A Nanobody on an Archaeal YhbY-Family Protein: Side Chains at the Interface

The target is a YhbY family RNA-binding protein from Archaea, and the binder is a nanobody, a single antibody domain that grips mainly through three loops, CDR1 to CDR3. Both chains are numbered sequentially from their first residue. Nothing here is measured in a laboratory: the structures are computed, and each effect is called from a prediction model's own score of the interface.

Target sequence: MSSVPDRVLKQAKSREFHPSVRIGKSGLTDTVIEEVVNQLKSRELVKVKMNKGLFEREQRSEVWSYIANETKSTLVLQRGNIGVLWRS

Starting nanobody sequence: QVQLVESGGGSVQAGGSLRLSCAASGKIRSIKLFGWFRQAPGKEREGVAALSLVGGSTYYADSVKGRFTVSLDNAKNTVYLQMNSLKPEDTALYYCAAEEALRPNPLDESYVDYWGQGTQVTVSA

Predicted complex (target, then binder):
Amino acid sequence: MSSVPDRVLKQAKSREFHPSVRIGKSGLTDTVIEEVVNQLKSRELVKVKMNKGLFEREQRSEVWSYIANETKSTLVLQRGNIGVLWRS
Amino acid sequence: QVQLVESGGGSVQAGGSLRLSCAASGKIRSIKLFGWFRQAPGKEREGVAALSLVGGSTYYADSVKGRFTVSLDNAKNTVYLQMNSLKPEDTALYYCAAEEALRPNPLDESYVDYWGQGTQVTVSA
């Protein structure tokens, strides 16, 4: 398993990289998964934001891992309600 | 469309054990959470236990913590509720439930997308 390149980590942390997928009151659905998959077709990185207070800390970590697995991508950043997925 | 079929209900004396089963079929890939609910005569239906398919976390009502265990057999697509140290207060019609989204309140029936028909559990003193 190869490590995440420094350039990808720097892009994932950029203040100019804004969320393009949100998880709202409807929760984690297949629609969220499909949207991430669709965006990863044309982007190397996708940033997902959860509404504040939607999930407890443990749940958030499980949700990020699940999204990465289901979209066949790599979770390269996890910060509170923000996760960044990478198509390697 | 998801179908849920419960089994394993019955009568037992207080202190006894029962294991409920819920066979799931149909488009079950979309399911993010399985749950068990119960309704005693004259009372509102209440959440008992839930299992997240997202990360495997389990959730229990305070009244059953330490006595009930929810689990899943992936090979059989069957959800179980192991009920130990049963009390007369556990007497109810027990329903299997499934949700297509993971939401913050896993024991909230308002989010349930699919219900089973229910199986009766009766606990005598």

In the starting model, the nanobody sits over a target surface built from a loop around Leu28, a second loop around Phe55, and helix residues including Gln59, Glu62, Val63 and Tyr66. From CDR1, binder Lys32 forms a salt bridge with target Asp30 and lies against Tyr66. From CDR2, Val54 nestles among Leu28, Glu62, Val63 and Tyr66, while Ser57 and Tyr59 hydrogen-bond to Glu62 and Gln59. From CDR3, Leu102 pairs backbone to backbone with Leu28 and covers Phe55, the Arg103 side chain hydrogen-bonds to the backbone of Ser26, and Pro104 rests on Leu54. This design is the first reference; each variant is compared with the reference of its moment.

The first variant carries Gly55Arg/Ser57Arg in CDR2, and it is computed to be strongly unfavorable. Gly55 only grazes target Glu62, and Ser57 hydrogen-bonds to it. Neither new arginine is placed with confidence. Opposite charge alone might seem attractive here, but two long side chains probably crowd a spot that held two small residues. The reference stays.

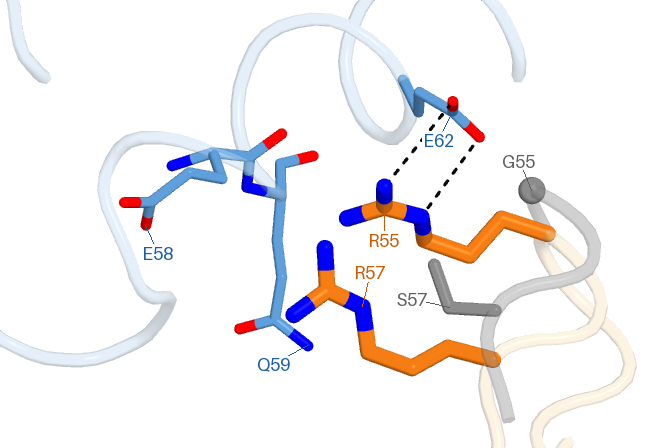
Close-up of Gly55Arg/Ser57Arg, with the old side chains in gray, the new ones in orange, and target Glu58, Gln59 and Glu62 in blue. The close-ups each come from a single predicted structure, whose polar contacts are dashed; the text follows the consensus of the predictions, so the two can differ.

Leu53Phe/Tyr59Arg also changes CDR2. Predicted affinity decreases. Leu53 has little contact with target Tyr66, and Phe53 finds no lasting one. Tyr59 gives up its hydrogen bond to Gln59, and Arg59 merely brushes Glu56. The lost hydrogen bond is a likely contributor, though the edits are not separated. The reference is unchanged.

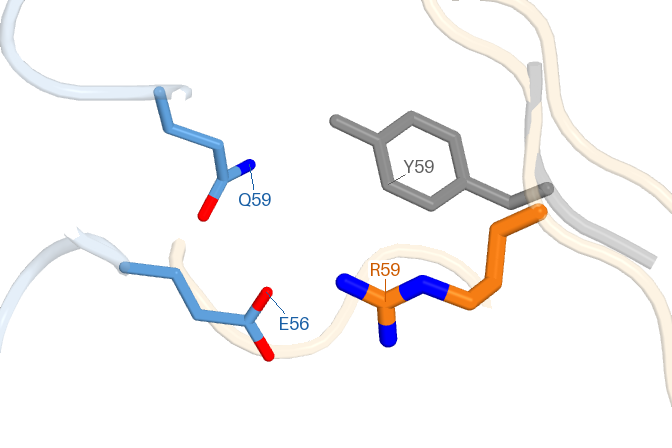
Close-up of Tyr59Arg, with target Glu56 and Gln59.

In CDR3, Leu102Asn underperforms in silico by a wide margin. Leu102 joins its backbone to that of Leu28 and covers Phe55 with a nonpolar side chain; the model cannot place Asn102 confidently. A polar amide is probably a poor partner for the phenylalanine ring. The edit is dropped.

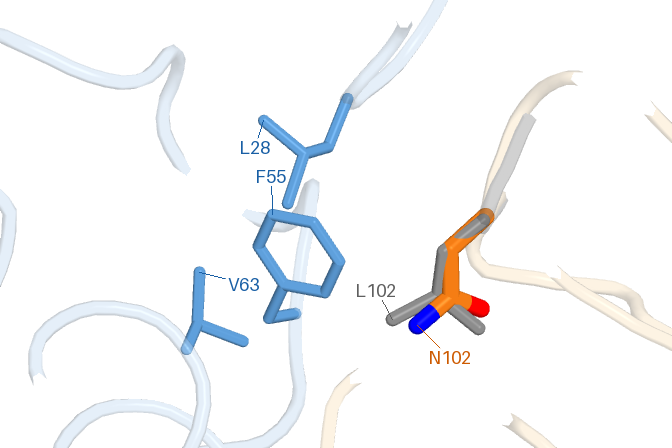
Close-up of Leu102Asn, with target Leu28, Phe55 and Val63.

Leu102Phe/Arg103Tyr alters two neighbors in CDR3, and computed binding goes down sharply. Yet Phe102 keeps the backbone pairing with Leu28 and reaches Gln59 and Val63 as well as Phe55, while Tyr103 keeps the hydrogen bond to the Ser26 backbone and adds contact with Gly27. The one listed loss is the hydrogen bond from binder Tyr59 to Gln59, which hardly accounts for so large a drop. The pair is not adopted, and neither edit can be blamed alone.

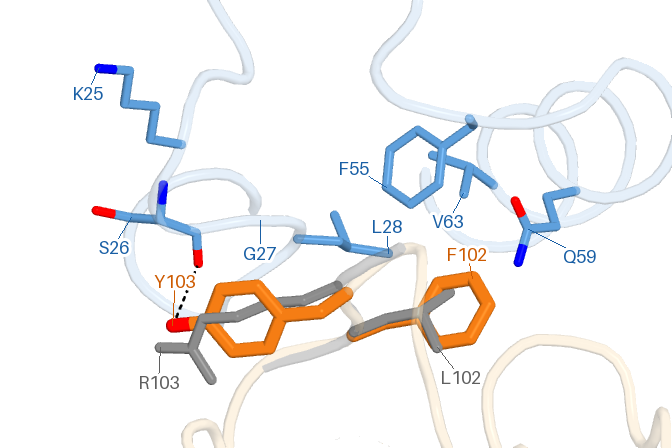
Close-up of Leu102Phe/Arg103Tyr, with target Lys25, Ser26, Gly27, Leu28, Phe55, Gln59 and Val63.

With Arg103Trp/Pro104Ile, the variant is computed to be highly unfavorable. The reference has Arg103 bonded to the Ser26 backbone and Pro104 against Leu54. Both replacements are modelled too uncertainly to read their contacts, so the cause stays open. Arg103 and Pro104 remain.

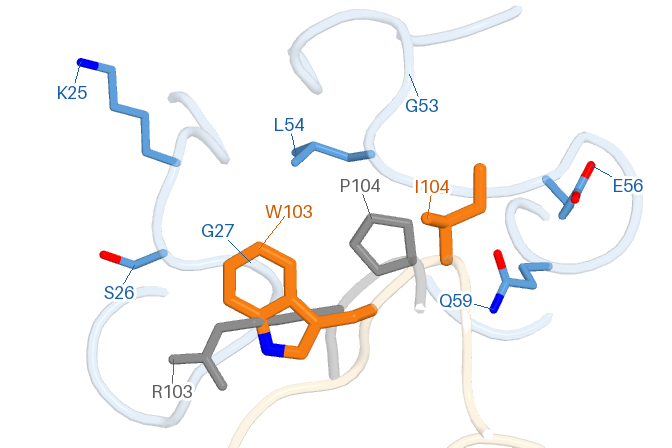
Close-up of Arg103Trp/Pro104Ile, with target Lys25, Ser26, Gly27, Gly53, Leu54, Glu56 and Gln59.

Leu53Glu/Gly55Asn returns to CDR2, and predicted affinity decreases greatly. The original residues make only marginal contacts, Leu53 with Tyr66 and Gly55 with Glu62, and the new side chains have no dependable position. Glu53 adds negative charge near acidic Glu62, so repulsion may contribute. The reference holds.

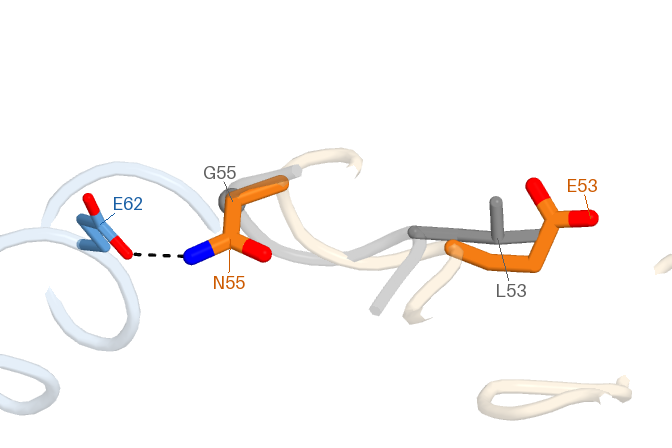
Close-up of Leu53Glu/Gly55Asn, with target Glu62.

Val54Ile adds a single carbon to a CDR2 side chain, and the variant underperforms in silico by a large margin. Val54 touches Leu28, Glu62, Val63 and Tyr66; Ile54 keeps only Leu28 and Tyr66. The slightly larger side chain apparently fits this close-packed site less well. Valine is retained.

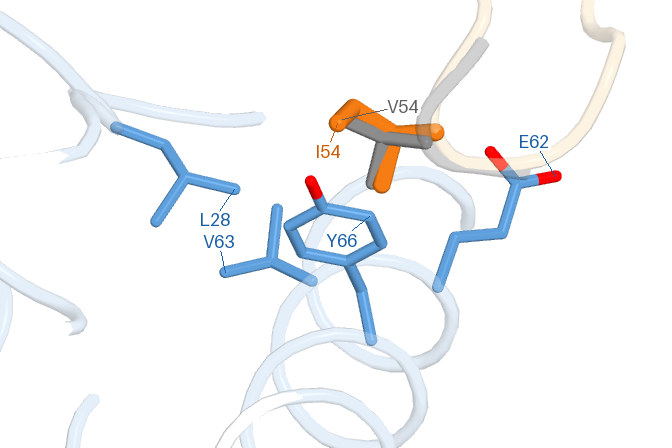
Close-up of Val54Ile, with target Leu28, Glu62, Val63 and Tyr66.

Lys32Trp/Leu102Glu spans CDR1 and CDR3, and computed binding falls steeply. Lys32 had paired with Asp30 and lain on Tyr66; Leu102 had covered Phe55. Neither new side chain is confidently placed. The variant removes a positive charge facing an aspartate and puts a negative one beside a nonpolar ring, and either change could hurt. The reference is kept.

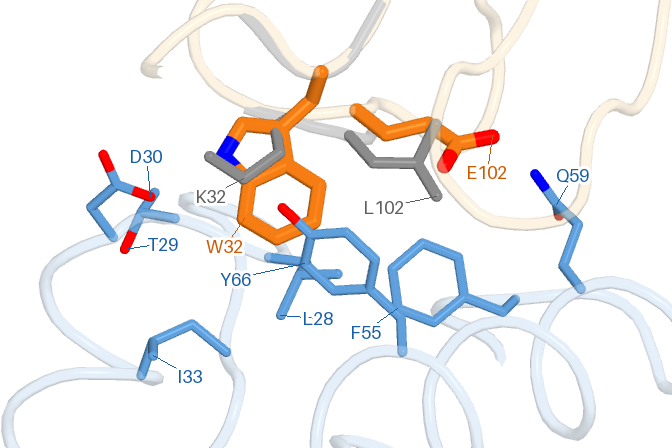
Close-up of Lys32Trp/Leu102Glu laid onto the earlier design's pose, with target Leu28, Thr29, Asp30, Ile33, Phe55, Gln59 and Tyr66.

Pro104Leu, in CDR3, is computed to be unfavorable. Pro104 rests on Leu54 alone, whereas Leu104 spreads over Leu54, Phe55 and Glu56. The contacts therefore grow while the prediction worsens, and they offer no explanation. Proline stays.

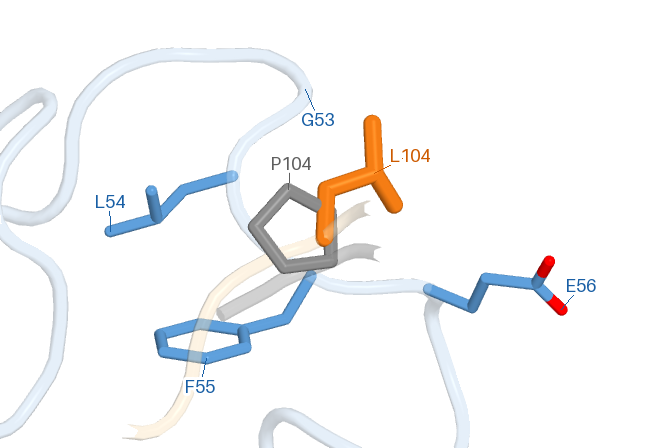
Close-up of Pro104Leu, with target Gly53, Leu54, Phe55 and Glu56.

Ala101His/Arg103Ile, also in CDR3, brings a large decrease in predicted affinity. Ala101 lightly touches Ser26, Leu28 and Thr29, and Arg103 bonds to the Ser26 backbone. The replacements have no reliable pose. Isoleucine's side chain cannot make a hydrogen bond, but how much that matters beside the bulkier His101 is unresolved. Neither edit is kept.

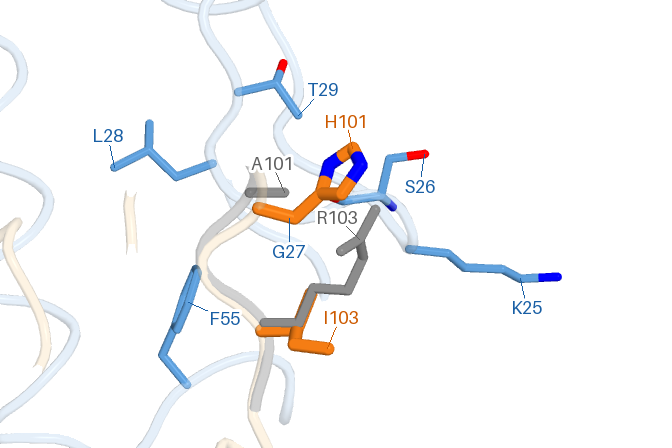
Close-up of Ala101His/Arg103Ile, with target Lys25, Ser26, Gly27, Leu28, Thr29 and Phe55.

Leu33Val/Pro104Asn combines CDR1 and CDR3, and it outperforms the reference in silico. Position 33 has no steady target contact before or after. At 104, proline's contact with Leu54 gives way to a backbone-to-backbone hydrogen bond with the same residue, which may help, though the edits are not tested apart. Both are carried forward in a new reference.

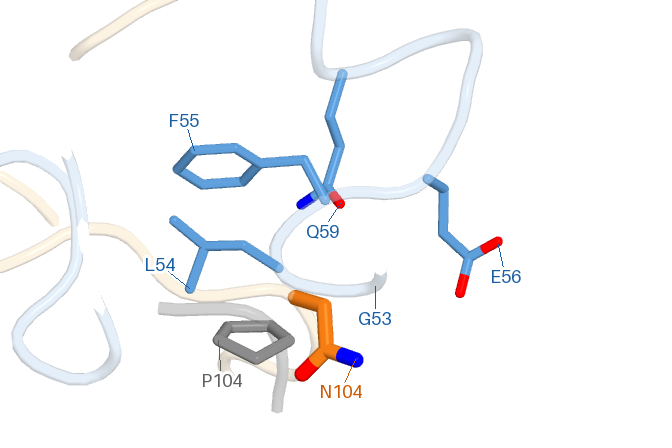
Close-up of Pro104Asn, with target Gly53, Leu54, Phe55, Glu56 and Gln59.

Leu102Gly strips a CDR3 side chain away, and computed binding goes down. Gly102 still pairs with the Leu28 backbone but no longer covers Phe55. Asn104 gains a hydrogen bond to Glu56, while Ser57 loses its bond to Glu62. The backbone link alone seems insufficient without a nonpolar side chain. Leu102 remains.

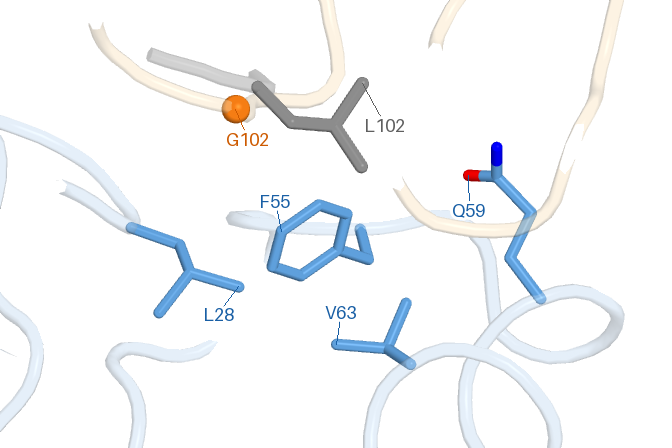
Close-up of Leu102Gly, with target Leu28, Phe55, Gln59 and Val63.

For Phe34Tyr/Asn104Arg, predicted affinity increases. Position 34, in CDR1, touches nothing steadily in either form. Asn104 had a backbone bond to Leu54; Arg104 instead forms a salt bridge with Glu56, hydrogen-bonds through its side chain to the Gly53 backbone, and bonds through its own backbone to Gln59. Opposite charges plausibly favor the arginine, though Tyr34 cannot be excluded as a contributor. Both edits join the reference.

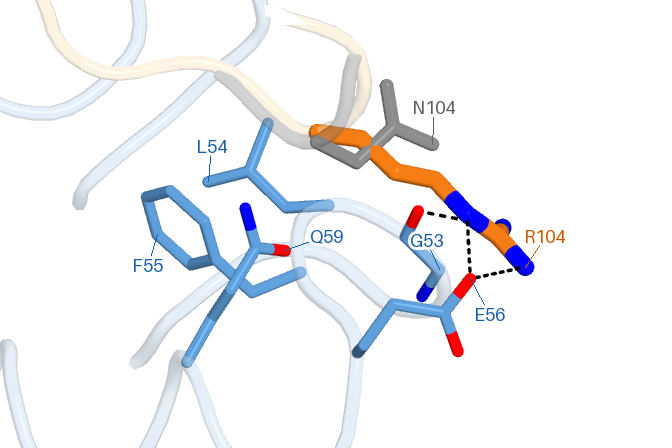
Close-up of Asn104Arg, with target Gly53, Leu54, Phe55, Glu56 and Gln59.

Gly55Val/Leu102Thr is computed to be severely unfavorable. Val55 now leans on Gln59, and Thr102 keeps the Leu28 backbone pairing and touches Leu28 and Phe55. Arg104 also gains a backbone bond with Leu54. Against this, Ser57 loses Glu62, and Arg103 loses its bond to the Lys25 backbone and its contact with Ser26. These losses may outweigh the gains, but the edits' shares are unknown. The reference stands.

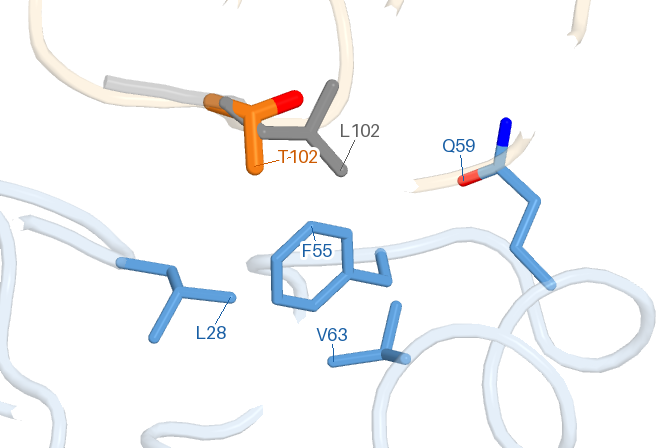
Close-up of Leu102Thr, with target Leu28, Phe55, Gln59 and Val63.

Ser30Phe/Tyr59His pairs CDR1 with CDR2 and underperforms in silico by far. Binder Phe30 settles on target Asp30, which Ser30 only skimmed. His59 loses Tyr59's hydrogen bond to Gln59, and the bonds from Ser57 to Glu62 and Arg103 to the Lys25 backbone vanish too. Lost polar contacts probably matter more than the added ring. Ser30 and Tyr59 stay.

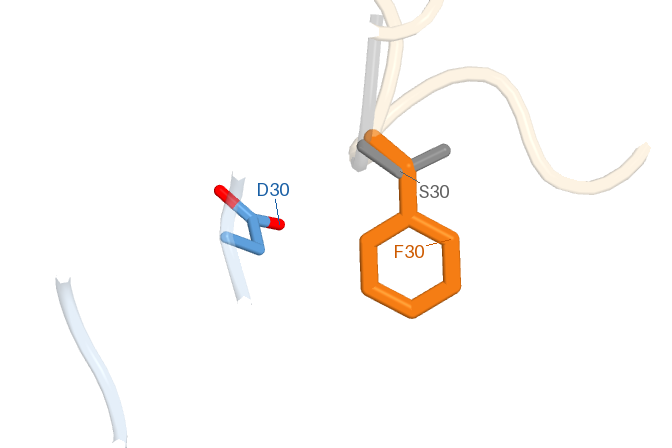
Close-up of Ser30Phe, with target Asp30.

Leu102Phe now appears by itself, with Arg103 intact and Arg104 in place, and it is computed to be favorable. Phe102 retains the Leu28 backbone bond and extends from Phe55 to Gln59 and Val63; Val54 regains contact with Glu62. Arg103 gives up its Ser26 contacts and its backbone bond to Gln59. The larger aromatic surface probably compensates. Phe102 enters the reference.

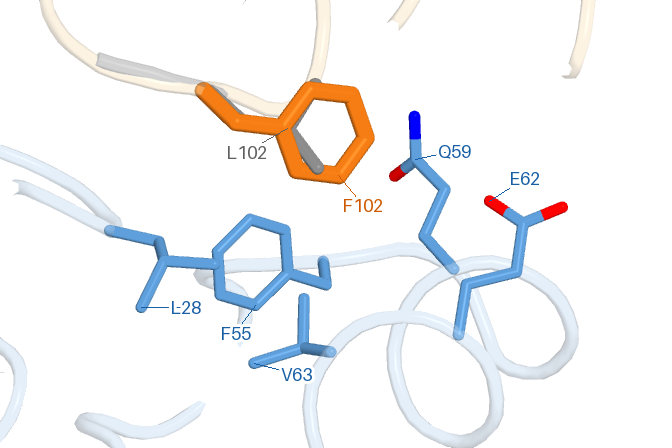
Close-up of Leu102Phe, with target Leu28, Phe55, Gln59, Glu62 and Val63.

With Ala101Asp/Arg104His, both in CDR3, computed binding goes down. Asp101 rests on Thr29. His104 keeps the backbone bond to Gln59 but loses the side-chain bond to the Gly53 backbone and the contacts with Phe55 and Glu56. Arg103 recovers Ser26, while Lys32 leaves Tyr66. The shorter histidine probably reaches less well, though Asp101 may share the blame. The reference is unaltered.

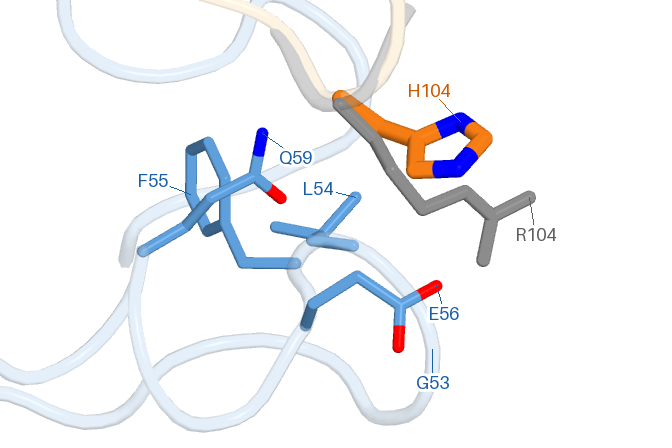
Close-up of Arg104His, with target Gly53, Leu54, Phe55, Glu56 and Gln59.

Lys32Asn, in CDR1, lowers predicted affinity. Asn32 hydrogen-bonds to the Leu28 backbone and to Tyr66, but the salt bridge with Asp30 is gone. Losing the positive charge opposite an aspartate is the likely cost. Lysine remains.

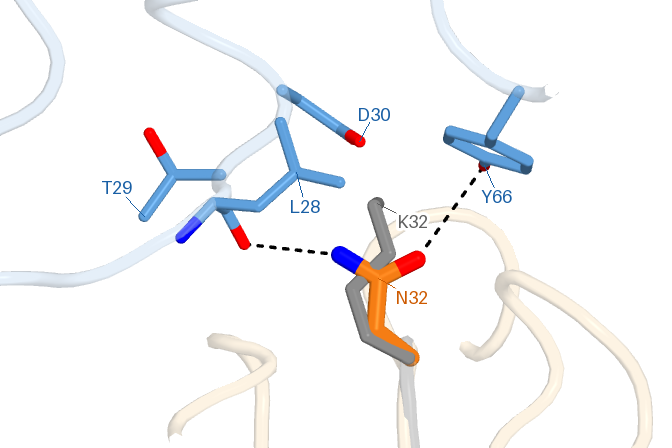
Close-up of Lys32Asn, with target Leu28, Thr29, Asp30 and Tyr66.

Phe102His exchanges one CDR3 ring for another, and the variant is computed to be markedly unfavorable. His102 keeps the Leu28 backbone bond and Phe55 but loses Gln59 and Val63, and Val54 loses Glu62. A smaller, more polar ring probably suits this nonpolar patch less well. Phe102 stays.

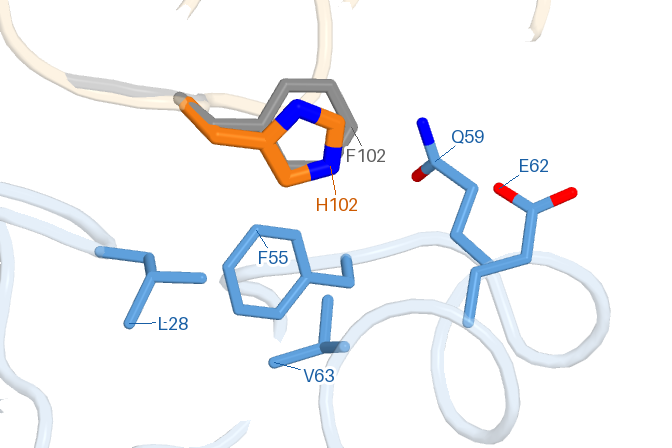
Close-up of Phe102His, with target Leu28, Phe55, Gln59, Glu62 and Val63.

The best design is therefore the one carrying Leu33Val, Phe34Tyr, Leu102Phe and Pro104Arg relative to the start. It is predicted to bind far better than the starting design, and its interface is modelled with confidence.

Final nanobody sequence: QVQLVESGGGSVQAGGSLRLSCAASGKIRSIKVYGWFRQAPGKEREGVAALSLVGGSTYYADSVKGRFTVSLDNAKNTVYLQMNSLKPEDTALYYCAAEEAFRRNPLDESYVDYWGQGTQVTVSA

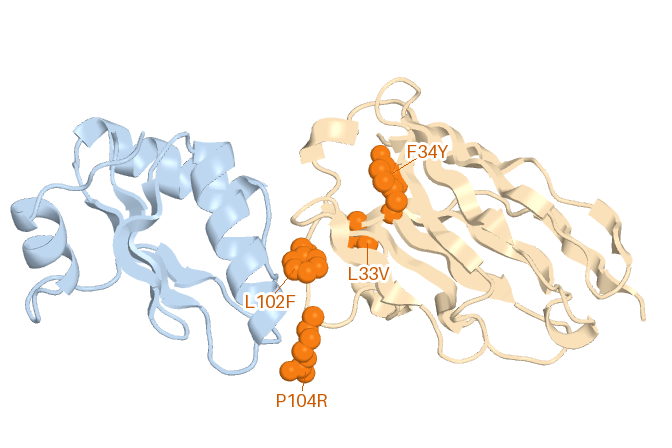
The whole final complex, with the target in pale blue, the binder in pale orange, and the side chains that differ from the start as orange spheres.

The predictions favor a binder that matches each part of this surface in kind. Opposite target Asp30 and Tyr66, position 32 wants lysine: asparagine alone costs predicted affinity despite new hydrogen bonds. Among Leu28, Glu62, Val63 and Tyr66, position 54 wants valine, and even isoleucine is too much. Over Phe55, Gln59 and Val63, position 102 wants a large nonpolar side chain, with phenylalanine best in the final setting; glycine, asparagine and histidine each lose when tested alone. Near Glu56, position 104 appears to want a long, positive arginine, though its gain came with Phe34Tyr and its loss with Ala101Asp. Ser57 and Tyr59 are best left to hydrogen-bond with Glu62 and Gln59, and Gly55 left small, but these positions were changed only in pairs, so that advice is tentative. So is any about Arg103, whose replacements all came with a second edit. What to avoid is clearer: polar or acidic groups over Phe55, extra bulk at Val54, and the assumption that more contacts always mean better predicted binding.